Nanobody design against APE_0207

The target was APE_0207, a UPF0148 family protein from Aeropyrum. Its site consisted mostly of loops, bordered by helices, one of them rich in acidic residues. All structures were computed, and every verdict on binding was a prediction that no experiment had checked.

Target sequence: MGGEGPGSDDIVKKMAQLMMQGAVMLDKTCPADGLPLFKLKTGDVVCPVHGKVVIVASDEEARDVEVEEIIREVRYRAARNVMKGLEEDNVDTVSKWLGVLETAERILAIRRGSRQGQGSVRGEGRESK

Starting nanobody, 122 residues: QVQLQESGGGLVQAGDSLRLSCTTSGSFKSFNAMGWFRQAPGEEREFGASIIENGGAYYADSVKGRFTISRDNAKNTVYLQMNSLKAEDTAVYYCAASFFKGPRPNIVQYYWGQGTQVTVSS

Residues were numbered sequentially along each chain, without an antibody numbering scheme. In the starting model, the nanobody's framework and all three CDRs met the target's D27 to P36 loop, while CDR3 also ran along target V53 to V56 and reached the acidic helix. Each mutant was made from, and compared with, the incumbent, the best design up to that point.

N106Q, in CDR3, was predicted to bind worse than the start. Binder N106 had made a backbone hydrogen bond with target V54 and another hydrogen bond to E69. Glutamine kept only the first, suggesting that its extra methylene put the amide out of position. Binder N32 gained a contact with target P31, but the start remained the incumbent.

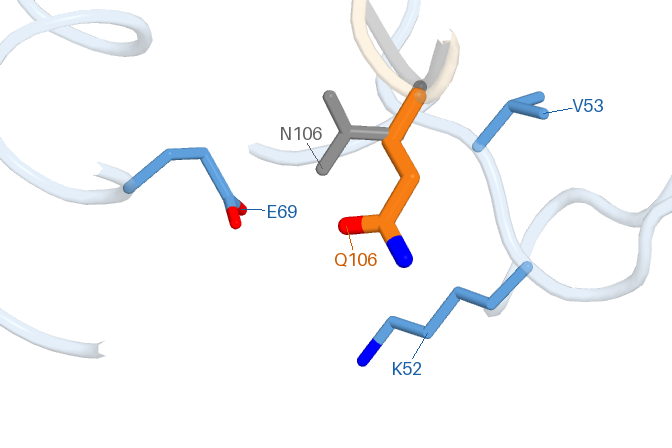
N106Q near target K52, V53 and E69, with the old side chain gray, the new one orange and target residues blue. Each close-up shows one of several predicted models, with close polar atoms joined by dashes; a bond that most other predictions lack is treated as absent in the text.

S98A/P103R/Y110V, all in CDR3, came out far behind in the prediction and could not be placed reliably on the target. Previously, S98 had hydrogen-bonded to target T29, P103 had rested against E66, and Y110 had covered K28 and I55. The edits removed a hydroxyl, a backbone constraint and an aromatic ring together, so no single one could be blamed.

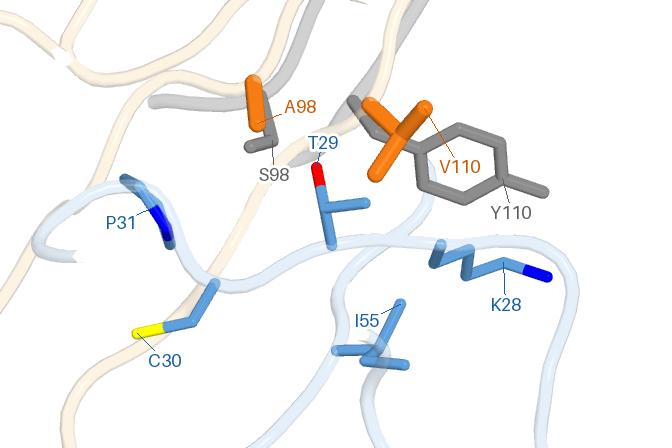
Y110V and S98A overlaid on the earlier design's pose, with target K28, T29, P31 and I55.

With F99A/G102R/N106R, again in CDR3, predicted binding was weaker. F99 and G102 had only grazed target P31 and E66, while N106 had bonded to V54 and E69. Arginines might seem suited to an acidic helix, but the model gave no dependable pose, leaving the cause unresolved.

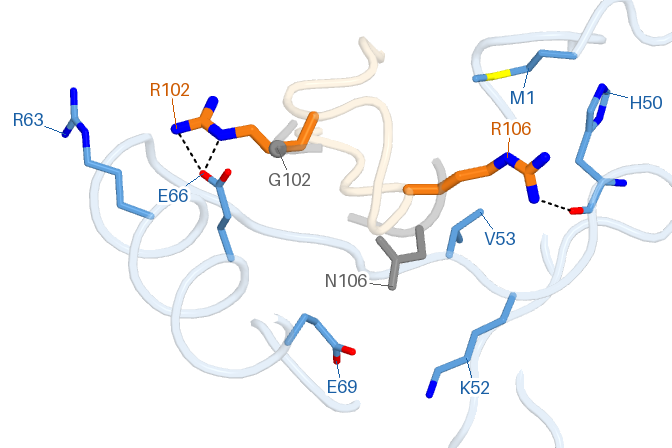
N106R and G102R, with target residues including H50, V53, E66 and E69.

Y58F, in CDR2, was a better predicted binder and became the incumbent. The tyrosine had lain against target M15, L35 and P36. Phenylalanine kept L35 and P36 and touched I11 in place of M15. This patch was nonpolar and the tyrosine had made no hydrogen bond to the target, so shedding its hydroxyl probably gave a cleaner hydrophobic fit.

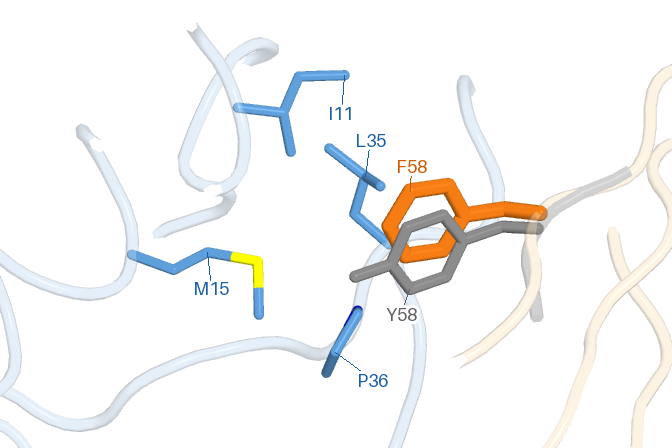
Y58F beside target I11, M15, L35 and P36.

N106Q, now on the Y58F background, came out behind in the prediction. Once more the backbone bond to target V54 survived and the bond to E69 went. Binder F100 and P105 also lost their contacts with target H50, and R104 lost its salt bridge to E73, suggesting that the longer side chain disturbed the surrounding loop.

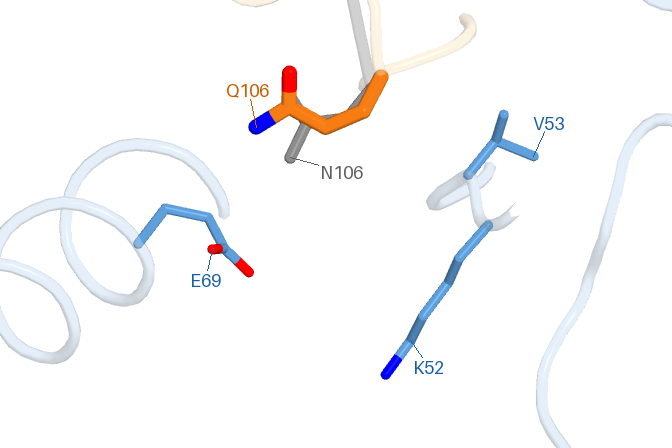
N106Q on the Y58F background, with target K52, V53 and E69.

Predicted binding was much weaker for S50A, in CDR2. The serine had sat against target G34 and hydrogen-bonded to its backbone, and the alanine mutant had no trustworthy pose. Since only a hydroxyl had been removed, that bond appeared to be an important anchor.

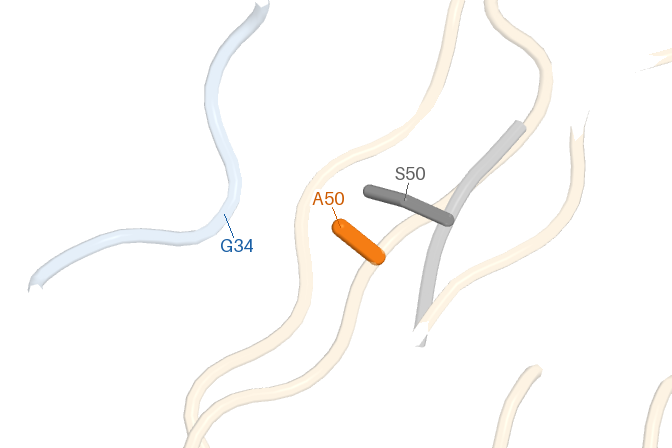
S50A next to target G34.

N106I was predicted to bind far worse. Isoleucine could not replace asparagine's hydrogen bond to target E69, and its branching may have crowded the backbone pairing with V54. With its placement uncertain, the model could confirm neither explanation.

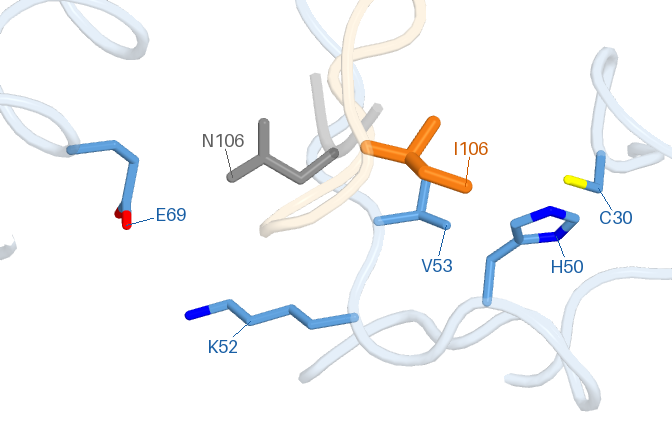
N106I with target C30, H50, K52, V53 and E69.

S50V was a much poorer predicted binder. Valine only brushed target T29 and G34, without serine's hydrogen bond. Nearby contacts shifted: binder F58 traded L35 for G34, S98 lost its bond to the T29 backbone, Y110 gained bonds to T29, and W112 left D27. Both substitutions at position 50 thus pointed to a need for the hydroxyl, which added nonpolar bulk could not replace.

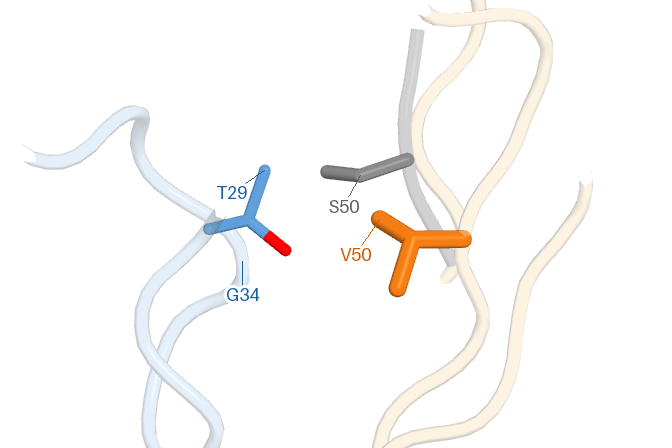
S50V beside target T29 and G34.

A33L/S98V/N106K, spanning CDR1 and CDR3, fell far behind in the prediction. A33 had fitted against target P31, S98 had bonded to T29, and N106 to V54 and E69. Crowding at P31 and lost hydrogen bonds were both plausible causes, but there was no reliable pose and the edits could not be separated.

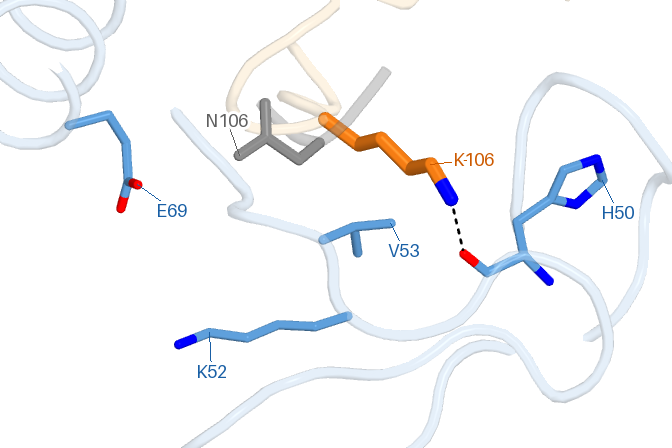
N106K with target H50, K52, V53 and E69.

For P103Y/R104S/V108L, in CDR3, predicted binding was far weaker, and the model settled on no convincing complex. P103 had touched target E66, and R104 had formed salt bridges with E69 and E73. V108 had nestled against P31 and V53 while its backbone paired with V54 and V56. Leucine may have been too large there, though the other edits could also have been responsible.

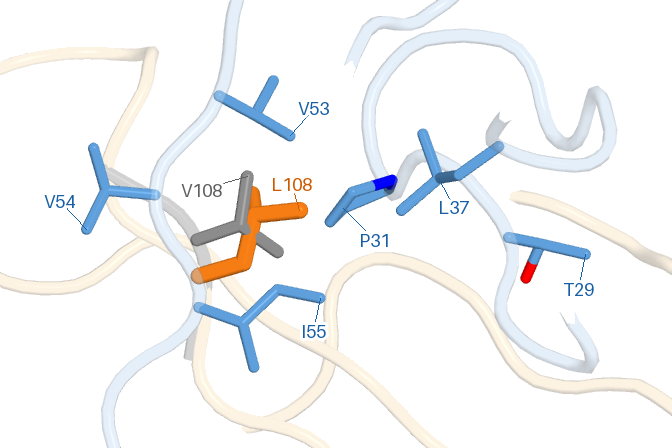
V108L among target T29, P31, L37, V53, V54 and I55.

N32L/F100P/Y110F, in CDR1 and CDR3, was predicted to bind much worse. N32 had contacted target P31, F100 had covered P31, A32 and H50, and Y110 had leaned on K28. Proline would remove a broad aromatic surface and restrict the loop's backbone, but with three edits and an uncertain pose, its role remained a guess.

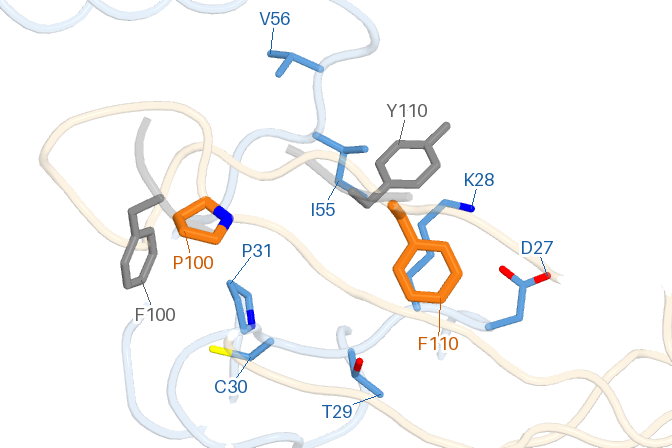
Y110F and F100P, with target residues including K28, T29, P31 and I55.

K101V, in CDR3, came out ahead in the prediction and joined Y58F in the incumbent. Lysine had formed a salt bridge with target D59 and touched A62, whereas valine lay against A62 and E66. Binder P103 gained contacts with E69 and I70, and Y111 hydrogen-bonded to D59, although R104 lost its bridge to E69 and I107 left E66. A compact nonpolar side chain seemed to seat the loop better on the helix, while D59 still had a polar partner.

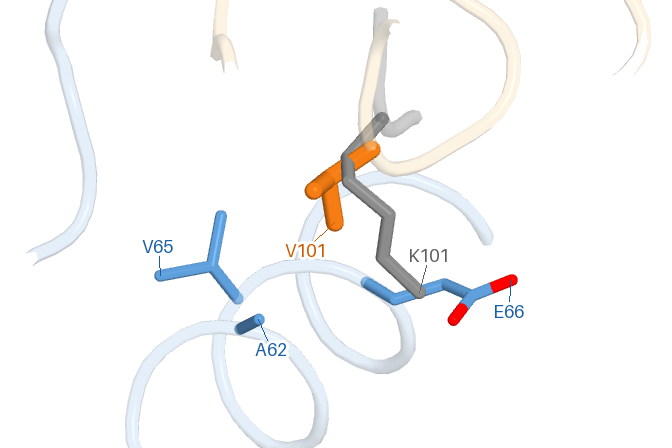
K101V, with the old binder overlaid on the new pose, beside target A62, V65 and E66.

I107Y/Q109R/Y110D, in CDR3, was predicted to bind better, and all three edits were carried forward. Y107 kept isoleucine's contacts with target V54, V65 and E69 and added V56. R109 replaced glutamine's hydrogen bond to D59 with a salt bridge, keeping V56 and exchanging A62 for A57 and S58. D110 gave up tyrosine's bond to the D27 backbone and formed a salt bridge with K28, which the ring had simply rested against. Binder R104 also regained its bridge to E69, and V108 reached I55. Matched charges and wider packing probably helped, but no edit was tested alone.

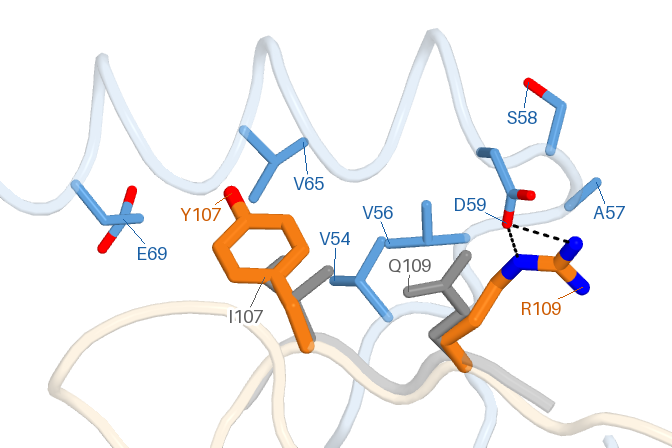
Q109R and I107Y, with target V54, V56, D59, V65 and E69 among the residues drawn.

R104S, in CDR3, left predicted binding about the same, and the incumbent stayed. Serine hydrogen-bonded to target E69, where arginine had made a salt bridge, so the charge appeared dispensable on this background.

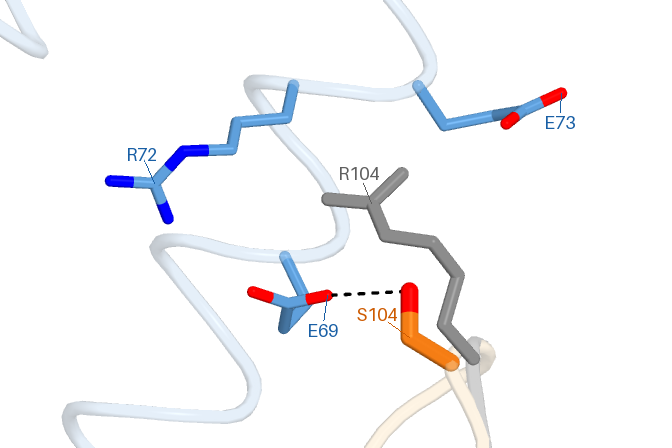
R104S near target E69, R72 and E73.

S98A/F99L/Y107D, in CDR3, was a far poorer predicted binder, with no credible pose. S98 had bonded to target T29, F99 had skimmed P31, and Y107 had spanned V54, V56, V65 and E69. Alanine lacked the hydroxyl, and aspartate would put a negative charge beside valines and a glutamate, so either could have contributed.

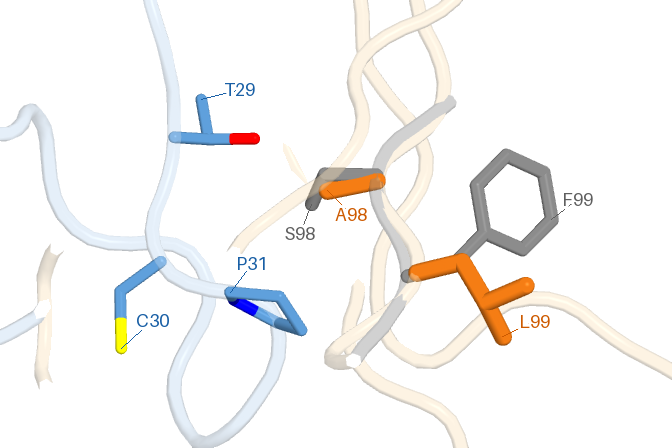
S98A and F99L overlaid on the earlier design's pose, with target T29, C30 and P31.

The best design overall was Y58F/K101V/I107Y/Q109R/Y110D. It was predicted to bind far better than the start, and its interface was modelled with confidence.

Final sequence: QVQLQESGGGLVQAGDSLRLSCTTSGSFKSFNAMGWFRQAPGEEREFGASIIENGGAFYADSVKGRFTISRDNAKNTVYLQMNSLKAEDTAVYYCAASFFVGPRPNYVRDYWGQGTQVTVSS

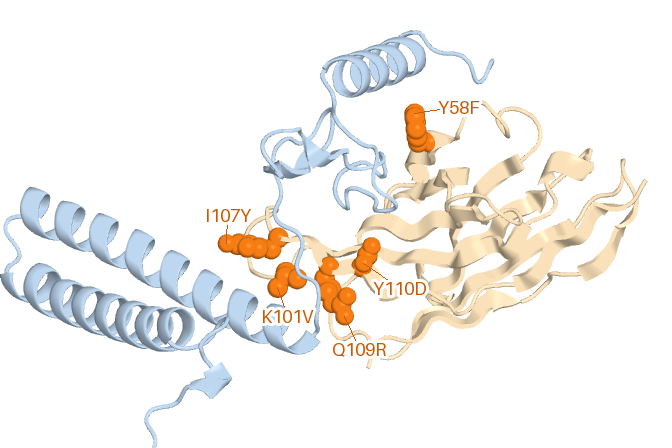
The whole final complex, with the target pale blue, the binder pale orange and the side chains that differ from the start as orange spheres.

On the target's D27 to P36 loop, the predictions favored serine at binder position 50 for the G34 backbone, and phenylalanine at 58 for the I11, M15, L35 and P36 patch. The best design also kept S98 bonded to T29, and A33, F100 and V108 around P31. Mutants altering these all fell behind in the prediction, but always carried other edits.

Along CDR3, the predictions favored keeping the backbone of 106 and 108 paired with target V54 and V56. Asparagine was preferred at 106, though its bond to E69 was absent from the final model. A compact nonpolar residue suited 101, and 104 accepted either arginine or serine. An aromatic at 107, a positive charge at 109 facing D59 and a negative charge at 110 facing K28 were favored as a set. The changes to avoid were nonpolar replacements at 50 and longer or hydrophobic side chains at 106, and no mutant that put a basic residue at 102, 103 or 106 was predicted to gain from the nearby acidic helix.